# Substitutions in a minibinder against ScpB

The binder covers a mixed surface on ScpB, a subunit of the bacterial SMC-Scp complex. A loop phenylalanine and several leucines offer hydrophobic contacts, with acidic side chains around them and basic ones on the C-terminal helix.

Target sequence: MSFTRNEFGVPQYPEHDARRLFVLLSAIDLLERPTLSAIADLTSHERNTIEPDLQKLQEQFGVVLHKTGTVYRIESWGDVLNKEGVRKYLKA

Starting binder sequence: MSLREFKRKLGSVLRVFEEIFERNTPNSPEKAGFLFEVIEGGLRRQATTPEYRREVRRFLESVLRLIERNPERYAELRARVEAALRQ

Structure prediction before any mutation:
Amino acid sequence: MSFTRNEFGVPQYPEHDARRLFVLLSAIDLLERPTLSAIADLTSHERNTIEPDLQKLQEQFGVVLHKTGTVYRIESWGDVLNKEGVRKYLKA
Amino acid sequence: MSLREFKRKLGSVLRVFEEIFERNTPNSPEKAGFLFEVIEGGLRRQATTPEYRREVRRFLESVLRLIERNPERYAELRARVEAALRQ
Repeated sequence: MSFTRNEFGVPQYPEHDARRLFVLLSAIDLLERPTLSAIADLTSHERNTIEPDLQKLQEQFGVVLHKTGTVYRIESWGDVLNKEGVRKYLKA
Repeated sequence: MSLREFKRKLGSVLRVFEEIFERNTPNSPEKAGFLFEVIEGGLRRQATTPEYRREVRRFLESVLRLIERNPERYAELRARVEAALRQ
């Protein structure tokens, strides 16, 4: 355990660490209404970094996300990542 | 972080619990359990002053009130929340 945690215990991985992407994906999966504000509140990621990181998930891992109004949802996890493996990064 | 911001973020997470309970799907108990597993350690770590401890306790009691609406489905979560209140 070499990284700080926010007030909820969510790991704060350094910039450009792929685990930041998995924290975000896990948060979207867990939240019933994942808006940027809800994601930021849970993960402590800055709002201006979240959407670029979600784009990386889609471009680099084949995740398909859809935004309806202000709410994100996972339409497809793609062929690389799975929910059980990724969710652990929210509390690692 | 300030007490005011901590209270706001606790409110944000409590709303997530409320939404899980309101949806009341077959998977809601697992989702609520996992959310609590994620935050439990952090909440314990934040309880360093009487003011922060009071807010954490109020949050946990609020989660218990949600559980009481359907206690049979959430027995495992109830046990974890009650254990956290004893600390």

The 87-residue binder lays its first two helices across this surface. All structures and effects on binding here are a prediction model's informed guesses, and none has been measured. Each step alters the template, meaning the best design so far, and is judged against it.

## Step 1: L10F and K31G

Binder Leu10, in helix 1, only grazes target Phe8. Binder Lys31, in helix 2, rests against target Leu30 and forms a salt bridge with target Glu32.

Against the target, the pair makes for a far worse predicted binder. The binder shifts to another pose, with Phe10 on target Val80 and Gly31 just reaching target Arg19. Glycine removes a charge pair and tends to loosen helices, which may explain the move, though Phe10 could contribute.

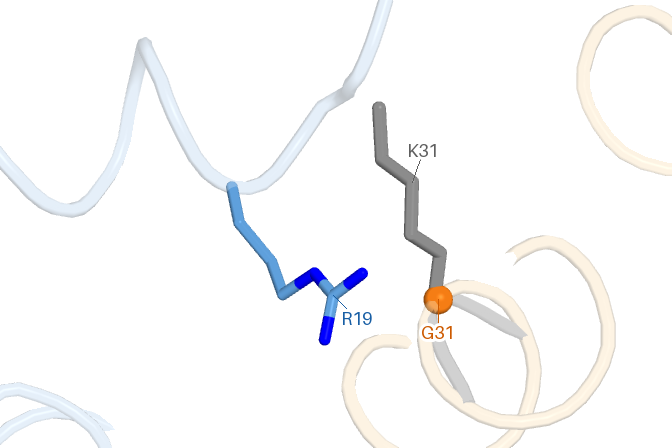
K31G near target Arg19, with the old binder overlaid on the new pose; the old side chain is gray, the new one orange and target residues blue. Only one of the repeated predictions is pictured each time, with dashes for its possible hydrogen bonds; some don't hold up in repeat predictions, and the text doesn't count them.

## Step 2: L10F, E37A and I39H

L10F now accompanies two substitutions in helix 2, where binder Glu37 pairs with target Lys91 and binder Ile39 lies against target Phe8.

I'd call this set a heavy loser for predicted binding. The variant cannot be placed reliably on the target. Polar histidine may be a poor partner for the phenylalanine ring, but its effect cannot be separated from the other two.

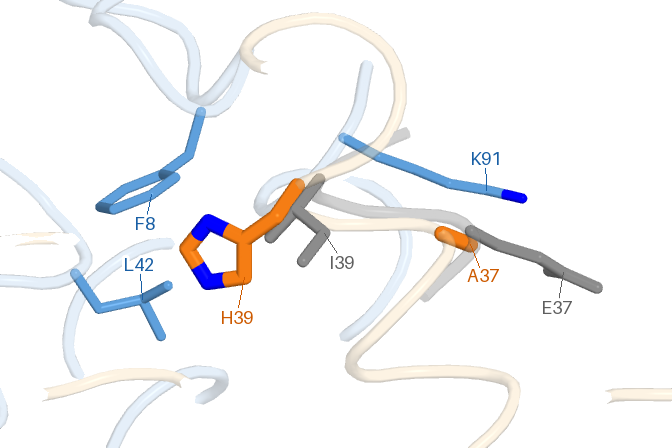
I39H and E37A, overlaid on the template's pose, with target Phe8, Leu42 and Lys91.

## Step 3: V38Y

Binder Val38, in helix 2, sits against target Leu90.

The computed outcome of V38Y for engagement of the target is a large loss. No dependable pose emerges. This substitution stands alone, so the loss belongs to it: probably the tyrosine ring is too bulky for a space that suits valine.

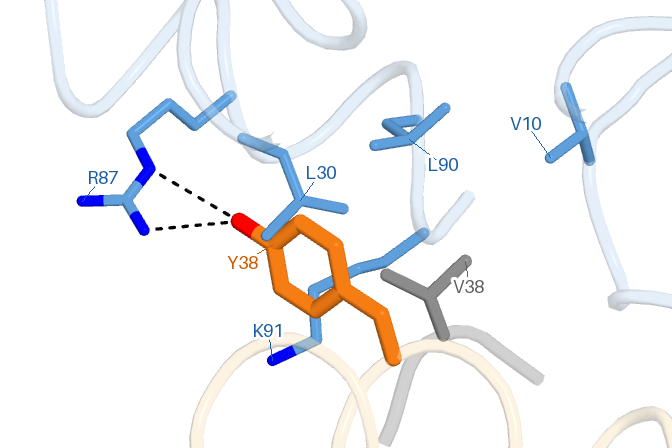
V38Y among target Val10, Leu30, Arg87, Leu90 and Lys91.

## Step 4: F6Y and K9E

In helix 1, binder Phe6 has no consistent target contact, while binder Lys9 lies along target Glu7 and Phe8 and forms a salt bridge with the glutamate.

Predicted binding after this pair is sharply reduced, and the binder's placement becomes uncertain. The charge reversal is the likelier cause, since it would turn attraction to target Glu7 into repulsion.

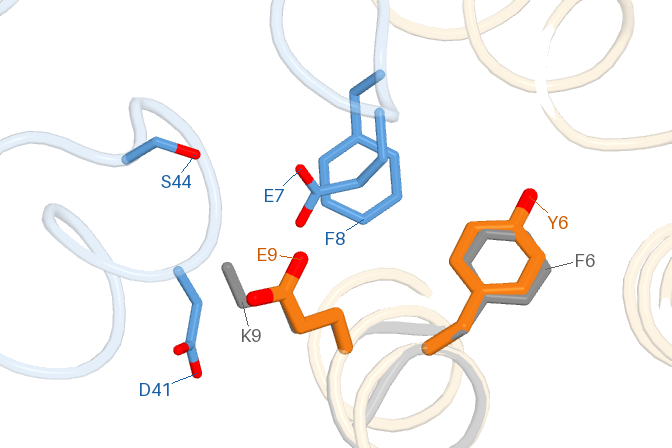
K9E and F6Y, overlaid on the template's pose, with target Glu7, Phe8, Asp41 and Ser44.

## Step 5: K9I, K31A and I39S

Binder Lys9 and Lys31 pair with target Glu7 and Glu32 respectively, and binder Ile39 touches target Phe8.

Together these substitutions make for a worse binder in the prediction. The pose changes: binder Ile9 meets target Phe61 and Val80, while binder Ala31 and Ser39 brush target Arg19 and Val80 respectively. Giving up charge pairs and hydrophobic contact at once plausibly leaves too little to favor the original site.

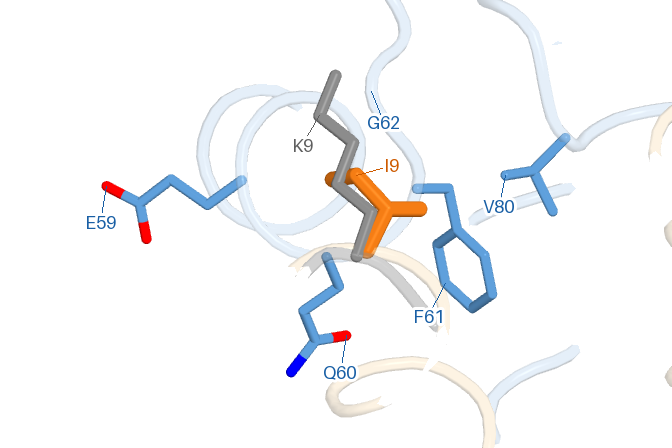
K9I near target Phe61 and Val80, with the old binder overlaid on the new pose.

## Step 6: L10M, S12H and I20K

Along the binder's first helix, Leu10 skims target Phe8, Ser12 hydrogen-bonds to target Asp41, and Ile20 leans on target Glu32.

I'd expect this trio to be a loser for binding, by a wide margin. There is no trustworthy pose to explain why. Histidine might not fit where the small serine makes its hydrogen bond, but any of the three could matter.

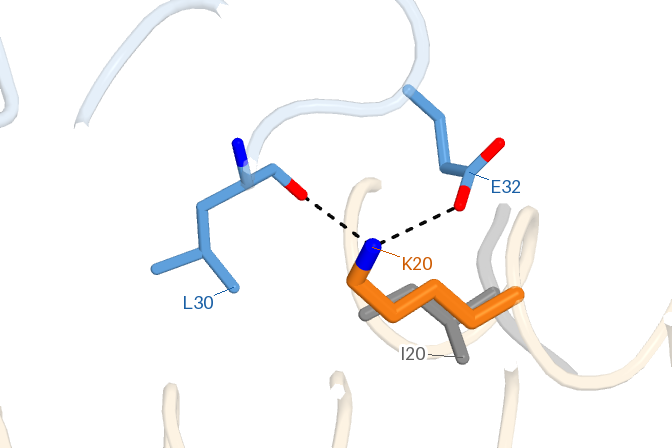
I20K beside target Leu30 and Glu32.

## Step 7: K9Q, R23L and L43F

Binder Lys9 and Arg23 form salt bridges from helix 1 to target Glu7 and Glu32 respectively. Binder Leu43, in helix 2, contacts target Phe8.

The modelled outcome for engagement is a large loss, with no settled binding position. Neutralizing two positive side chains that face acidic residues probably hurts, and the larger ring at position 43 may add crowding.

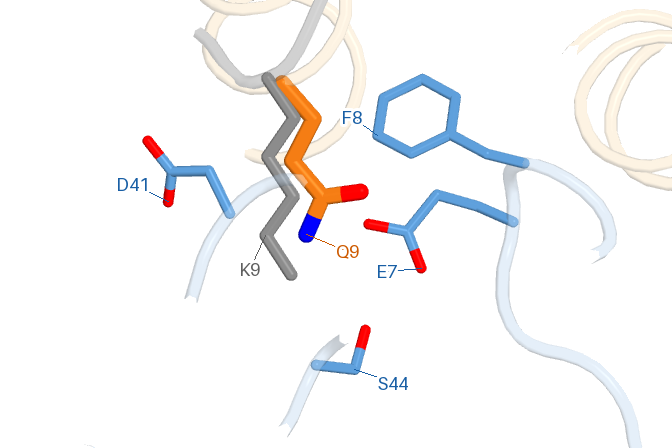
K9Q, overlaid on the template's pose, with target Glu7, Phe8, Asp41 and Ser44.

## Step 8: E19A, Q46G and I67V

Binder Glu19, in helix 1, touches target Glu32, and binder Gln46, in helix 2, touches target Glu7. Binder Ile67, in helix 3, has no regular target partner.

Binding after these substitutions is predicted to fall steeply. The pose is unresolved. Glycine may remove a contact and fray the end of helix 2, while Val67 might weaken the binder's own packing.

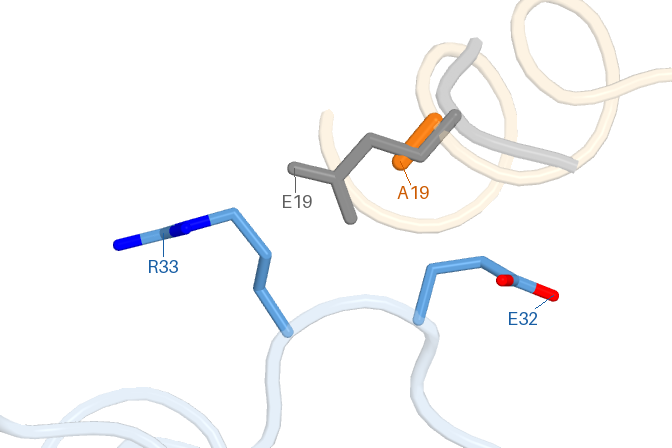
E19A beside target Glu32 and Arg33.

## Step 9: V13L, E30Q and F34Y

The template is still the starting design. Its Val13, in helix 1, contacts target Phe8. In helix 2, its Glu30 pairs with target Arg87, and its Phe34 lies across target Leu30, Arg87 and Lys91.

Against the target, this set makes for a better predicted binder and becomes the template. Leu13 keeps the contact with target Phe8, and Gln30 gives up the salt bridge. Tyr34 stays on target Leu30 and hydrogen-bonds to the backbone of target Arg87, while binder Lys31 gains a hydrogen bond to the backbone of target Leu30. These bonds may outweigh the lost charge pair, though no single substitution can take the credit.

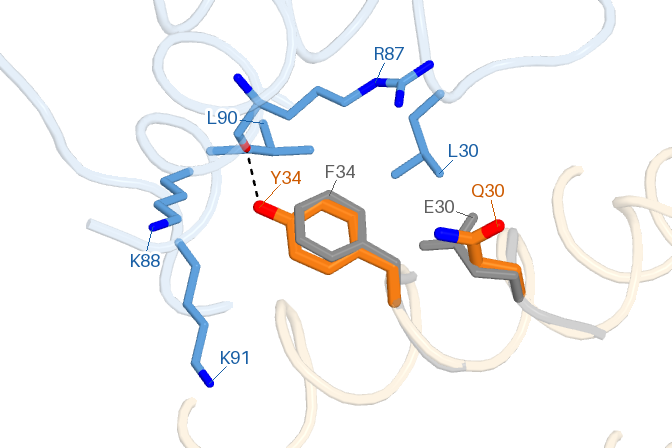
F34Y and E30Q with target Leu30, Arg87, Lys88, Leu90 and Lys91.

## Step 10: E19N, R45Q and Q46N

Binder Glu19 now touches target Glu32 and Arg33. In helix 2, binder Arg45 sits near the similarly charged target Arg5, and binder Gln46 rests on target Glu7.

I'd call the combination a major loser for modelled binding. Asn19 retains only target Glu32, Gln45 has no lasting contact, and Asn46 stays on target Glu7, adding a hydrogen bond to its backbone. Binder Lys31 loses its hydrogen bond to target Leu30. These mixed changes do not explain so large a drop.

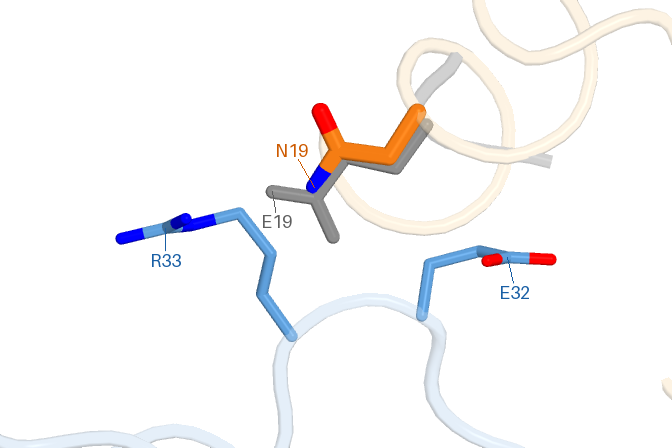
E19N beside target Glu32 and Arg33.

## Step 11: V16Q

Binder Val16, in helix 1, makes a hydrophobic contact with target Leu31.

The predicted outcome of V16Q for engagement is an improvement, and it is carried forward. Gln16 lies against target Leu31 and Arg33 and hydrogen-bonds to the backbone of target Glu32 and Arg33. Its longer side chain apparently preserves packing while bringing an amide to the loop's exposed backbone.

Elsewhere, binder Lys9, Tyr34 and Val38 gain contacts with target Asp41, Arg87 and Leu30 respectively. Binder Lys31 leaves target Leu30, and binder Arg45 is no longer close to target Arg5.

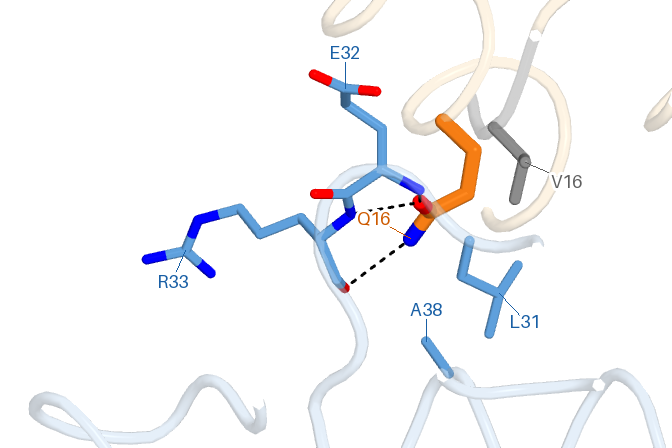
V16Q with target Leu31, Glu32, Arg33 and Ala38.

## Step 12: L13V and Y34E

Binder Leu13, which touches target Phe8, returns to valine. Binder Tyr34 lies against target Leu30 and Arg87.

Computed binding after this pair is improved, so both enter the template. Val13 still reaches target Phe8, and Glu34 trades aromatic packing for a salt bridge with target Arg87. That pairing may help, even with binder Arg45 back near target Arg5, but the valine's share is unknown.

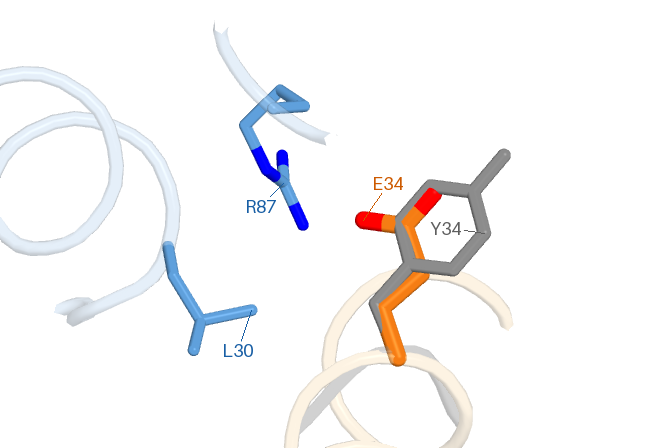
Y34E with target Leu30 and Arg87.

## Step 13: F6Y and E34R

In this template, binder Phe6 touches target Glu7, and binder Glu34 pairs with target Arg87.

The two substitutions make for an essentially unchanged predicted binder, and the template stays. Tyr6 keeps the same contact. Arg34 forms a salt bridge with target Asp29 and lies against target Leu30 and Arg87, despite the latter's like charge. Binder Leu43 loses touch with target Phe8. With both an acid and a base within reach, position 34 seems able to use either charge.

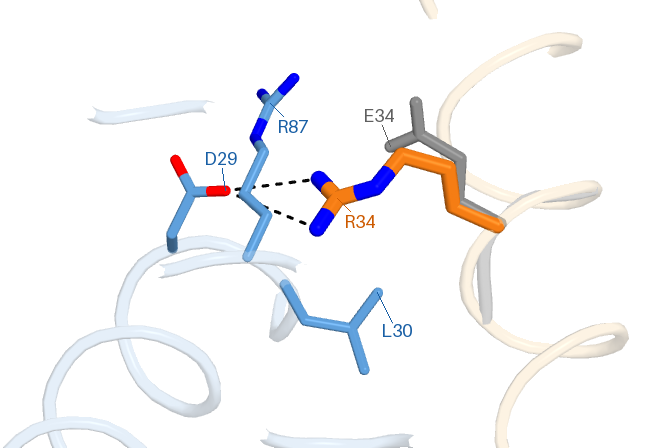
E34R with target Asp29, Leu30 and Arg87.

## Step 14: Q16W, I39D and G42A

Binder Gln16 hydrogen-bonds to the target's loop backbone, and binder Ile39 rests on target Phe8. Binder Gly42, in helix 2, lightly touches target Glu7, Phe8 and Gly9.

I'd call this set a severe loser for predicted binding. No credible pose remains. Tryptophan cannot reproduce the amide's hydrogen bonding, aspartate puts a charge against a hydrophobic ring, and alanine may crowd a close approach. Any of these could contribute.

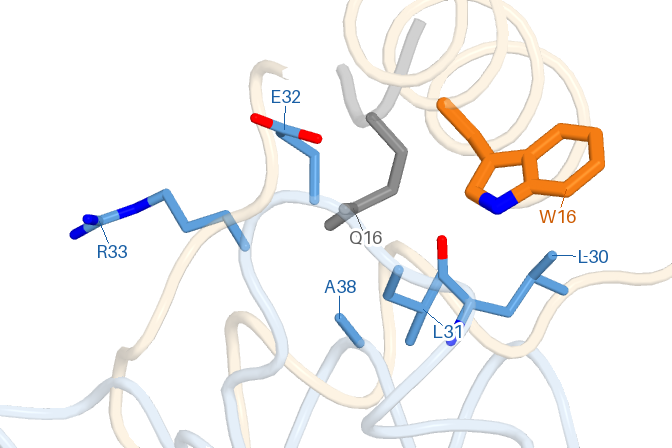
Q16W, overlaid on the template's pose, with target Leu30, Leu31, Glu32, Arg33 and Ala38.

## Step 15: R8F, V13S and Q16H

On the binder's first helix, Arg8 pairs with target Asp41, Val13 contacts target Phe8, and Gln16 holds the backbone of target Glu32 and Arg33.

The expected outcome for engagement is a large loss. The binder has no clear placement, perhaps because a salt bridge, a hydrophobic contact and the loop hydrogen bonds are all disturbed together.

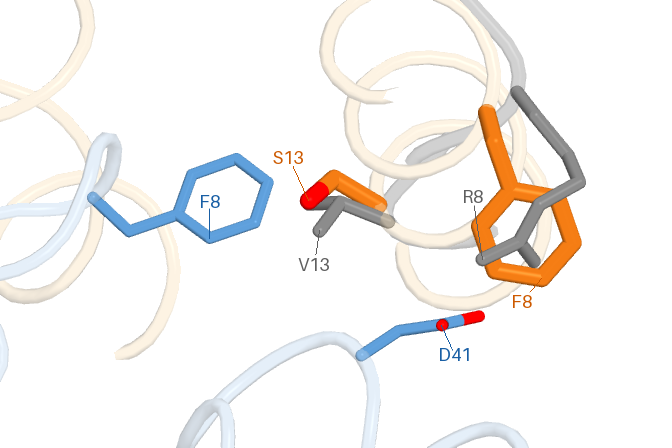
R8F and V13S, overlaid on the template's pose, with target Phe8 and Asp41.

## Step 16: E19A and Q46M

Binder Glu19 lies against target Glu32 and Arg33, and binder Gln46 against target Glu7.

Modelled binding after this pair is about the same, so neither is kept. Ala19 and Met46 preserve those contacts. This suggests that the loss in step 8 owes more to Q46G or I67V than to E19A, although the template differs.

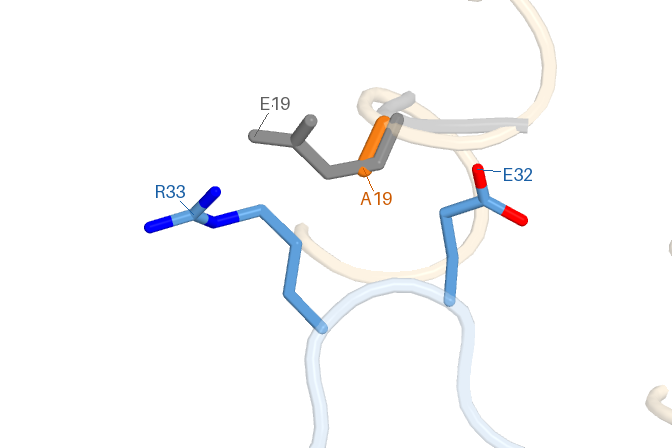
E19A with target Glu32 and Arg33.

## Step 17: E37D and I39V

Binder Glu37 forms a salt bridge with target Lys91, and binder Ile39 touches target Phe8.

Shortening both makes for a binder predicted to be about equal, and the template is retained. Asp37 meets target Lys91 through a backbone hydrogen bond in place of the salt bridge. Val39 still contacts target Phe8, and is probably tolerated because it is hydrophobic, unlike the histidine, serine and aspartate tried there.

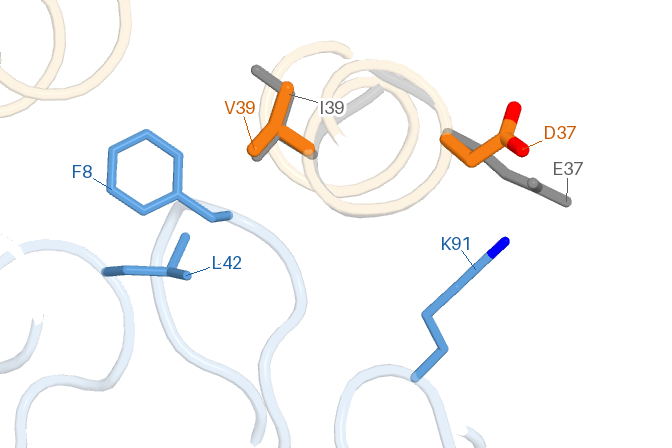
I39V and E37D with target Phe8, Leu42 and Lys91.

## Step 18: E19L

Binder Glu19, which touches target Glu32 and Arg33, now changes on its own.

I'd call E19L neutral for predicted binding, and it is not adopted. Leu19 touches the same target residues, suggesting that charge matters little here.

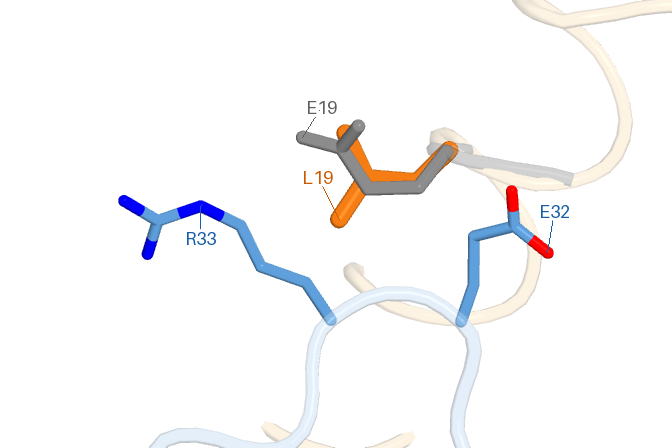
E19L beside target Glu32 and Arg33.

## The design with V16Q, E30Q and F34E

The best design in the series is the template from step 12. It differs from the start by these three substitutions and is predicted to bind far better, with a confidently modelled interface.

Final sequence: MSLREFKRKLGSVLRQFEEIFERNTPNSPQKAGELFEVIEGGLRRQATTPEYRREVRRFLESVLRLIERNPERYAELRARVEAALRQ

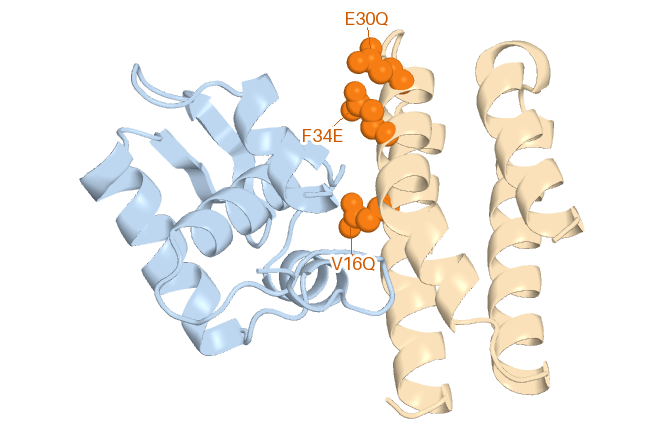
The whole final complex, with the target pale blue, the binder pale orange and the side chains that differ from the start as orange spheres.

## What ScpB wants from a binder

The predictions favor aliphatic side chains at binder positions 13, 39 and 43 around target Phe8, and a compact valine at 38 against target Leu30 and Leu90. At binder position 16 they favor glutamine, which reaches the backbone of target Glu32 and Arg33 and gives the only gain traced to a single substitution.

Around these contacts, the preferred design matches charges: binder Arg8 with target Asp41, binder Lys9 with target Glu7, and binder Arg23 and Lys31 with target Glu32. There appears to be more freedom elsewhere on the binder. Position 34 accepts glutamate or arginine, 37 either acid, 46 glutamine or methionine, and 19 glutamate, alanine or leucine.

The predictions most directly disfavor a bulky tyrosine at binder position 38. On the weaker evidence of combined substitutions, they also disfavor polar residues at 13 or 39, aromatic rings at 16, new glycines in helix 2, and loss of the positive charges that face the target's acidic residues.